Nanobody design against an Ezakiella HPr family phosphocarrier protein

The starting design was a 125-residue nanobody (VHH) that sat with its three CDR loops against a mostly helical face of an HPr family phosphocarrier protein from Ezakiella. All structures and binding effects described here were computed, not measured. Residues are numbered sequentially along each chain, without an antibody numbering scheme.

Target sequence: MIEREFTITDSIGIHARPAALLVNMVKGLGLDVEIEKNGKTAKANSLIGLMGLAAKAGDTIKVRLADGNEEALDKIMEFLKENL

Starting nanobody: QVQLVESGGGVVQPGRSLRLSCAASGSIYYLIRVGWYRQAPGKQRELVASINVHRGSTNYADSVKGRFTISRDNSKNTMYLQMNSLKPEDTAVYYCYAKILPPPDAPRAGLDDYWGQGTQVTVSS

Co-folded model of the target and the binder:
């Protein structure tokens, strides 16, 4: 299991468009990815779950992969930097 | 199958202009980032200009700022590079680049980088 933190910079936070893009990306990767904010966890392949985190600009989230796929985690982090 | 097709390259004199086009087609859910890279003989491929599609922000190499402009046609998956005041040092093969998110059920799904075949731009007297 590997994880990395990300601090949201998007002024709206995790909203429908970047959430839908992340869900699409995670489904395409075929990986089990979790996002955590303040102890609340959502599967990154669940749009409703991601929106339910209510993550806003300035919030820090943890991105967690069950396996040690560093390349996939790097791609996810790059996506977050560019869209959140 | 995603394709990026460049056009507009050629041979021009210093001080003149060229406009490159790139059309993206195929299984595309969302274009994440688009841009142009170039590679001169004996040098590494370098970023020229890019657009972050979600944010709408642009990034330019210092060597082209004020001379080159990247743009997109919002009604289609086409982007452009307007190259003004061309110099001999702009001579290179120019590559269209896109970071694309295909539909999740597409063959080889997931976030990935795509490149065009390249178009030669030669600036010489």
């Amino acid at each position: 299991m590997i994880e990395r933190e990300f601090t949201i910079t998007d002024s709206i936070g995790i909203h429908a468009r970047p959430a839908a893009l992340l869900v699409n990306m995670v489904k395409g990767l075929g990986l089990d990815v979790e996002i955590e904010k303040n102890g609340k966890t959502a599967k990154a392949n669940s749009l409703i779950g991601l929106m339910g985190l209510a993550a806003k600009a300035g919030d820090t989230i943890k991105v967690r992969l069950a396996d040690g796929n560093e390349e996939a985690l790097d791609k996810i982090m790059e996506f977050l930097k560019e869209n959140l | 199958q995603v394709q990026l097709v460049e056009s507009g390259g050629g041979v021009v004199q210093p001080g003149r202009s060229l406009r490159l086009s790139c059309a993206a087609s195929g299984s595309i859910y969302y274009l994440i980032r688009v841009g142009w890279y170039r590679q001169a003989p004996g040098k590494q491929r370098e970023l020229v200009a890019s657009i972050n599609v979600h944010r709408g922000s642009t990034n330019y190499a210092d060597s082209v700022k004020g001379r080159f402009t990247i743009s997109r046609d919002n009604s289609k998956n086409t982007m452009y590079l307007q190259m003004n005041s061309l110099k001999p040092e702009d001579t290179a093969v120019y590559y269209c680049y896109a970071k694309i998110l295909p539909p999740p059920d597409a063959p080889r799904a997931g976030l990935d980088d795509y490149w065009g075949q390249g178009t030669q731009v030669t600036v010489s007297s």

CDR1 rested on the target's Leu21, Asn24 and Phe79 and formed a salt bridge with its Glu82. CDR2 reached target Thr9, Asp10, Pro18 and Lys81 to Asn83, while CDR3 covered the helix from Leu21 to Gly28, along with Glu78 and Phe79. Every change below was made in the nanobody, and each variant was compared with the template, meaning the best design up to that point.

1. Changing His54 to Val in CDR2 left the ranking about the same. The histidine had hydrogen-bonded to target Asp10 and lain against Pro18 and Asn83; valine touched Leu21 and Asn83. The nanobody's Arg55 gained a salt bridge to Asp10, which may have offset the lost bond. The template kept His54.

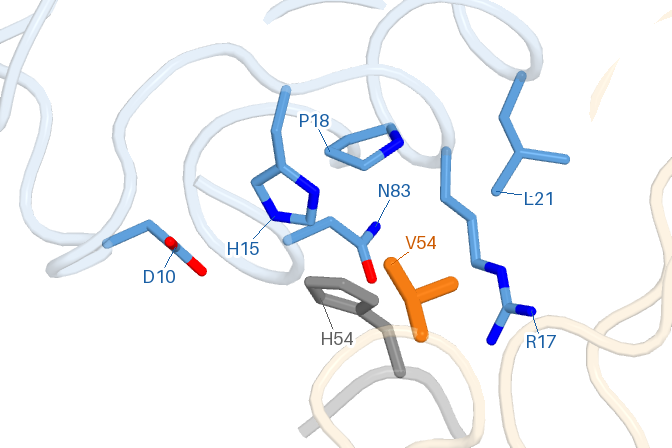
His54 to Val near target Asp10, Pro18, Leu21 and Asn83, with the old side chain gray, the new one orange and target residues blue. Only one of the repeated predictions is pictured each time, with dashes for its possible hydrogen bonds; some don't hold up in repeat predictions, and the text doesn't count them.

2. Arg55 to Ser in CDR2, together with Leu101 to Ile in CDR3, ranked worse. Arg55 had hydrogen-bonded to target Thr9 and the backbone of Lys81 and Glu82, and Leu101 had fitted against Leu21, Asn24 and Met25. The variant could not be placed reliably. Serine's short reach or isoleucine's different branching could have been responsible, and neither was kept.

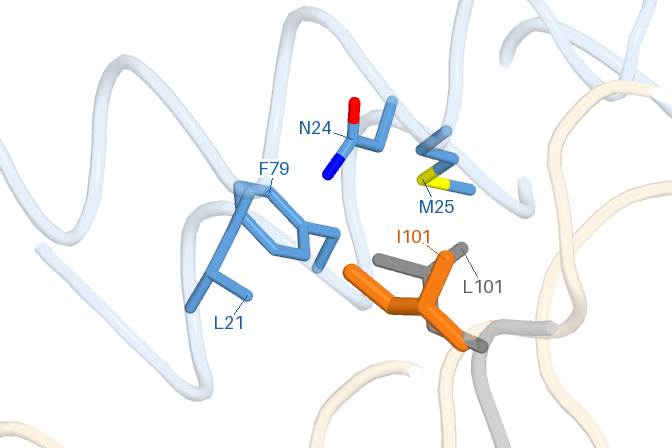
Leu101 to Ile beside target Leu21, Asn24, Met25 and Phe79.

3. With Tyr30 changed to Phe in CDR1, the nanobody was predicted to bind worse. The tyrosine ring had rested on target Leu21, and the variant's position was uncertain. Phenylalanine lacks only the hydroxyl, so the starting contacts did not explain the loss. Tyr30 stayed.

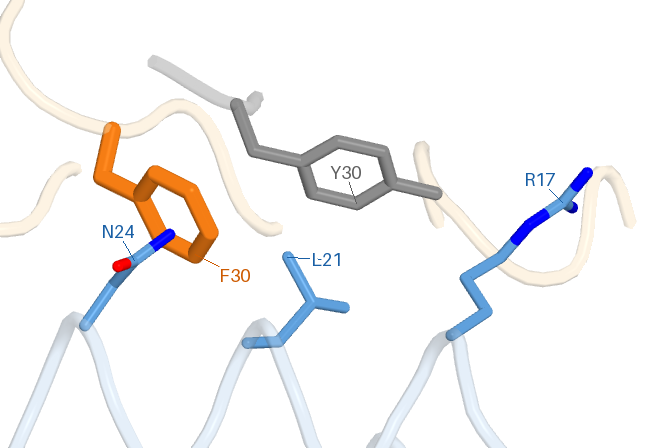
Tyr30 to Phe near target Arg17, Leu21 and Asn24.

4. Leu111 to Ala in CDR3 was inferior by the score and was dropped. Leucine had covered the target's hydrophobic Met25 and Phe79, and no dependable binding arrangement emerged without it. A methyl group was probably too small to cover that patch.

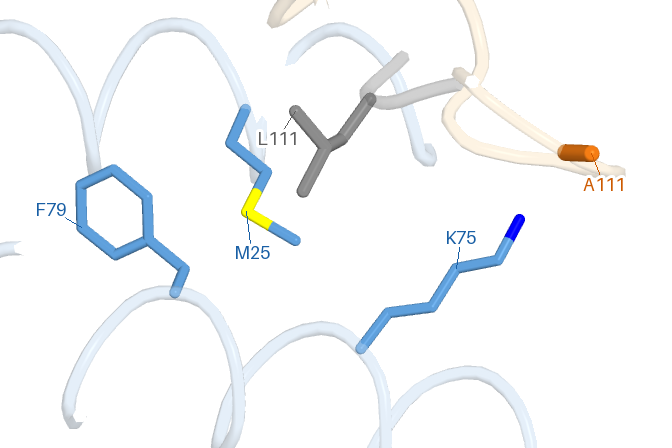
Leu111 to Ala, laid onto the earlier design's pose, with target Met25, Lys75 and Phe79.

5. Gly110 to Ile in CDR3 ranked better and became the template. Glycine had just grazed target Leu29, and isoleucine made only light contact with Lys75. However, the nanobody's nearby Asp112 gained a salt bridge to Lys75, while Arg55 lost its bond to Thr9. Replacing a flexible glycine may have steadied the loop in a shape that suited the new charge pair.

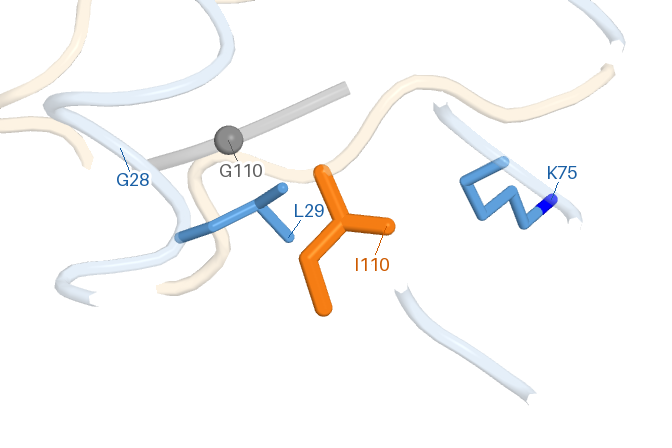
Gly110 to Ile near target Gly28, Leu29 and Lys75.

6. The modelled interaction got stronger with Asn52 to Arg and His54 to Val, both in CDR2, and the pair was carried forward. Asparagine's hydrogen bonds to target Glu82 gave way to a salt bridge with the same residue. Valine kept the contacts that histidine made in this template, with Arg17, Pro18 and Asn83. The nanobody's Tyr30 also gained contact with Arg17, though Ile32 lost Phe79. Since Val54 alone had been neutral earlier, arginine's charge was the likelier cause, but it was not tested separately.

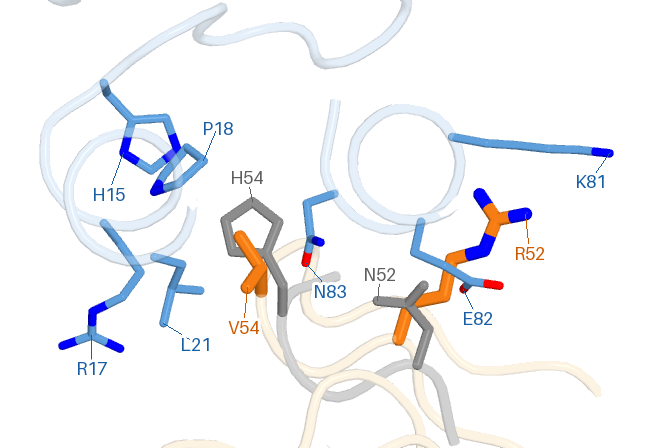
Asn52 to Arg and His54 to Val among target Arg17, Pro18, Glu82 and Asn83.

7. Tyr30 to Arg in CDR1, combined with Val54 to Met in CDR2, ranked far worse. In the template, Tyr30 had hydrogen-bonded to target Arg17 and lain against it and Leu21, while Val54 touched Arg17, Pro18 and Asn83. The variant had no well-defined placement. Arg30 may have repelled Arg17, or methionine may have been too long for its site. Both changes were discarded.

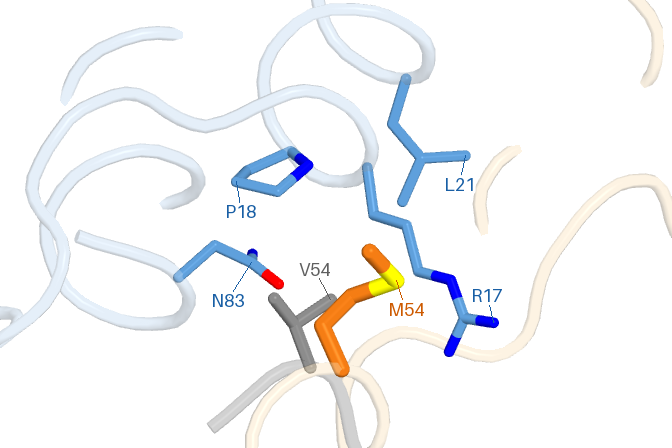
Val54 to Met beside target Arg17, Pro18, Leu21 and Asn83.

8. The variant carrying Tyr29 to Leu in CDR1 and Arg55 to Ile in CDR2 was superior by the score and became the template. Leu29 kept tyrosine's contact with target Asn24 but not with Leu21. Ile55 gave up arginine's hydrogen bond to Thr9 and salt bridge to Asp10, and nestled against Asp10, Asn83 and Leu84. The nanobody's Arg52 switched its salt bridge from Glu82 to Asp10 and bonded to the Lys81 backbone, while CDR3 lost some contact with Asn24. Adding hydrophobic contact while keeping Asp10 paired may have helped, although neither change was isolated.

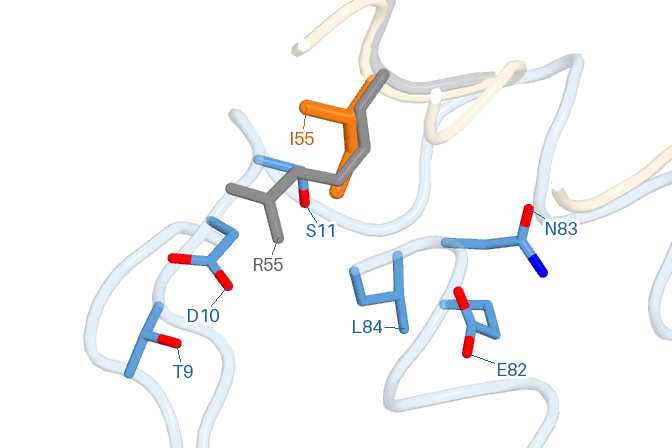
Arg55 to Ile near target Thr9, Asp10, Asn83 and Leu84.

9. Asp105 to Gly with Asp112 to Asn, both in CDR3, was predicted to bind worse and was set aside. Position 105 had no lasting target contact with either side chain. Neutral Asn112 lost the salt bridge to target Lys75, and contacts with Met25, Lys27 and Glu82 fell away elsewhere. The missing charge was a plausible cause, though glycine could also have loosened the loop.

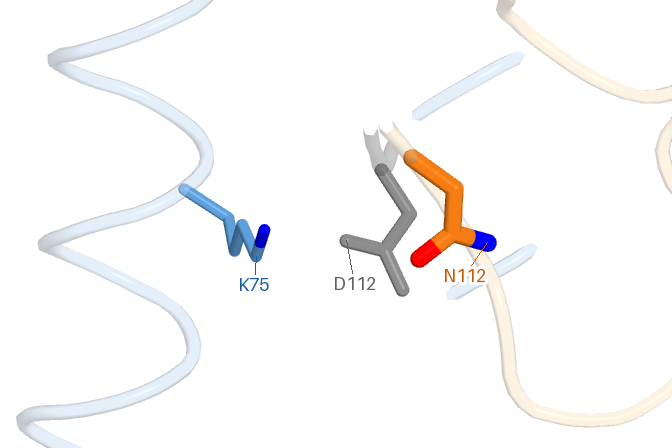
Asp112 to Asn beside target Lys75.

10. Pro103 to Leu in CDR3 ranked far worse, so proline stayed. Neither residue contacted the target consistently, but the neighbouring Pro104 lost its contact with target Asn24. Proline restricts the backbone, and its role here was probably to hold the loop's shape.

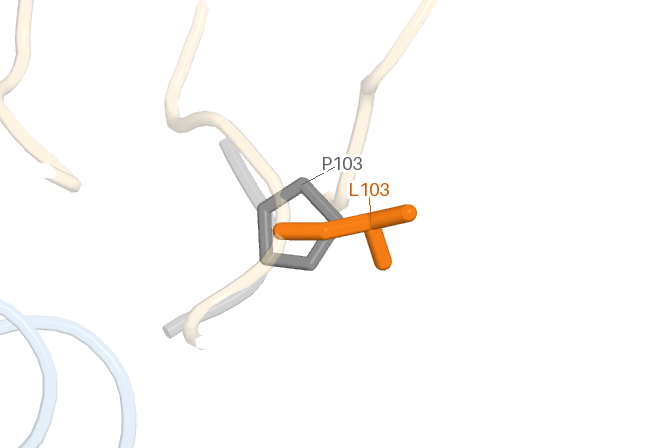
Pro103 to Leu, with no target residue close enough to be drawn.

11. Changing Pro104 to Val in CDR3 made the modelled interaction weaker. Valine retained proline's contacts with target Asn24 and Lys27 and added Gly28, so lost contact did not account for the result. Backbone rigidity may again have mattered, and the template kept Pro104.

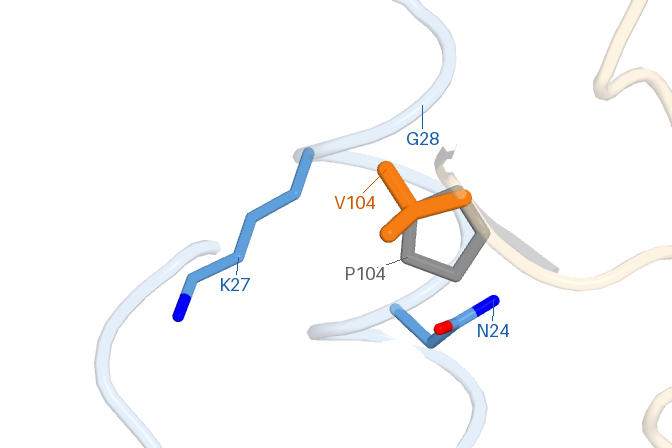
Pro104 to Val against target Asn24, Lys27 and Gly28.

12. Ile32 to Ser in CDR1 was far inferior by the score and was not kept. Isoleucine had sat against target Phe79, Glu82 and Asn83, whereas the serine variant could not be positioned with confidence. A small polar side chain probably left a gap beside the aromatic ring.

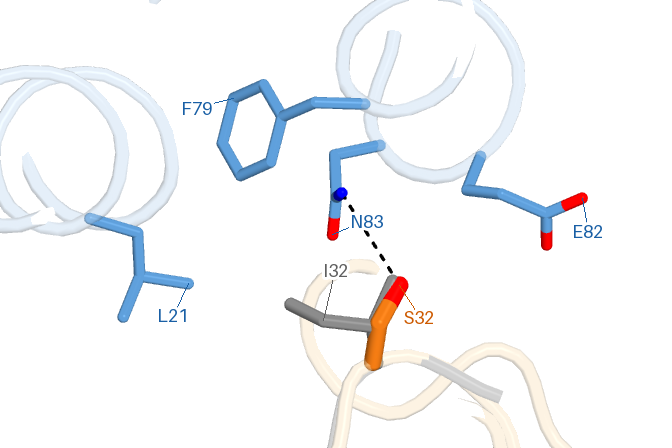
Ile32 to Ser near target Leu21, Phe79, Glu82 and Asn83.

13. With Arg33 changed to Pro in CDR1, predicted binding was far worse. Arginine had lain along target Glu82 and formed a salt bridge with it; the variant's placement was unresolved. Proline removed the charge and may also have distorted the backbone. Arg33 was retained.

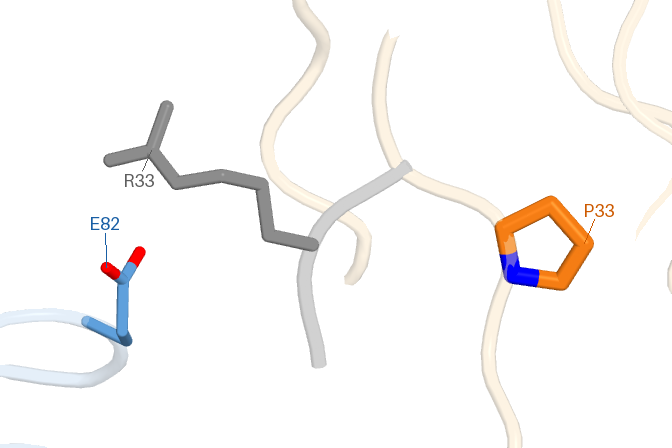
Arg33 to Pro, laid onto the earlier design's pose, with target Glu82.

14. Pro104 to Val and Asp112 to Asn, together in CDR3, ranked worse and were dropped. Val104 touched target Lys27 but lost Asn24, and Asn112 only brushed Lys75 in place of the salt bridge. As in variant 9, the nanobody's Arg33 lay less closely against Glu82 and Leu111 lost Met25. Val104 had already ranked worse alone, so the cost of Asn112 remained uncertain.

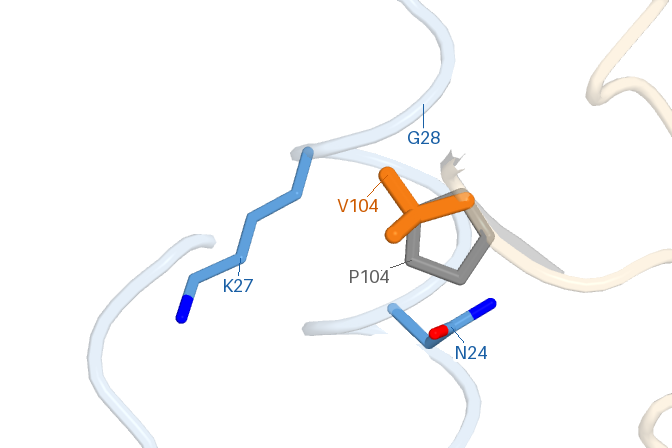
Pro104 to Val with target Asn24, Lys27 and Gly28.

15. Leu111 to Ile in CDR3 was predicted to bind far worse, and leucine stayed. It had fitted against target Met25, Glu78 and Phe79, with its backbone hydrogen-bonded to Lys75. No reliable pose was found with isoleucine. Taken with the alanine result, this suggested that the site depended on leucine's shape as well as its bulk.

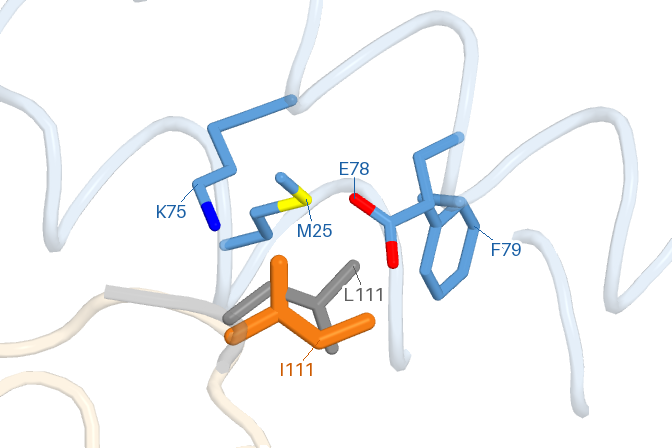
Leu111 to Ile among target Met25, Lys75, Glu78 and Phe79.

16. Val54 to Gly in CDR2 ranked far worse and was discarded. Valine had touched target Arg17 and Asn83, and the glycine variant's position was uncertain. Histidine and valine had both been tolerated here, so removing the side chain probably left a void or made the loop too flexible.

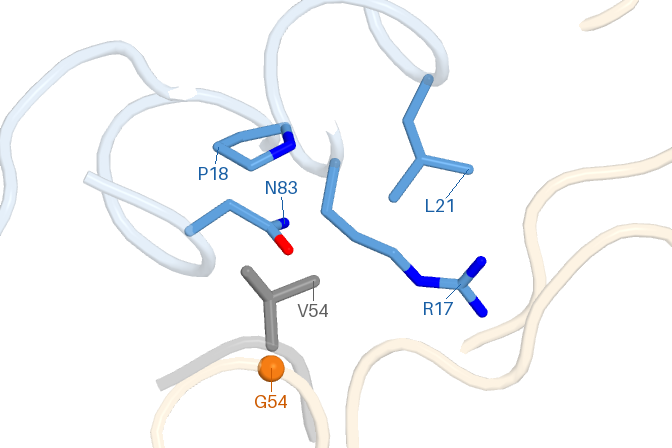
Val54 to Gly near target Arg17, Pro18, Leu21 and Asn83.

The best design was variant 8, which carried Tyr29 to Leu, Asn52 to Arg, His54 to Val, Arg55 to Ile and Gly110 to Ile. It ranked far better than the start, and its interface was predicted with moderate confidence.

Final nanobody: QVQLVESGGGVVQPGRSLRLSCAASGSILYLIRVGWYRQAPGKQRELVASIRVVIGSTNYADSVKGRFTISRDNSKNTMYLQMNSLKPEDTAVYYCYAKILPPPDAPRAILDDYWGQGTQVTVSS

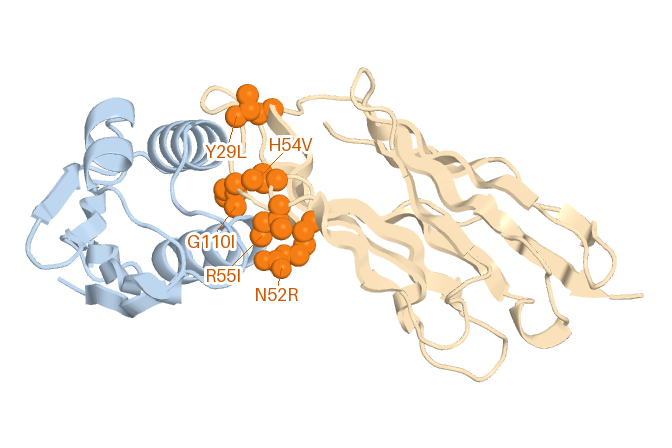
The whole final complex, with the target pale blue, the nanobody pale orange and side chains that differ from the start as orange spheres.

Overall, the predictions favored hydrophobic cover for the target's Leu21, Met25 and Phe79, supplied by the nanobody's Tyr30, Ile32, Leu101 and Leu111. Around that patch they favored complementary charges: nanobody Arg33 for target Glu82, Arg52 for Asp10, Lys99 for Glu78 and Asp112 for Lys75, although Lys99 was never varied. The best design also placed compact hydrophobic side chains at 54 and 55, near target Asn83, and isoleucine at 110. The predictions argued against shrinking Ile32, Val54 or Leu111, putting proline at 33, or replacing the CDR3 prolines at 103 and 104. Even conservative swaps, Tyr30 to Phe and Leu111 to Ile, were disfavored.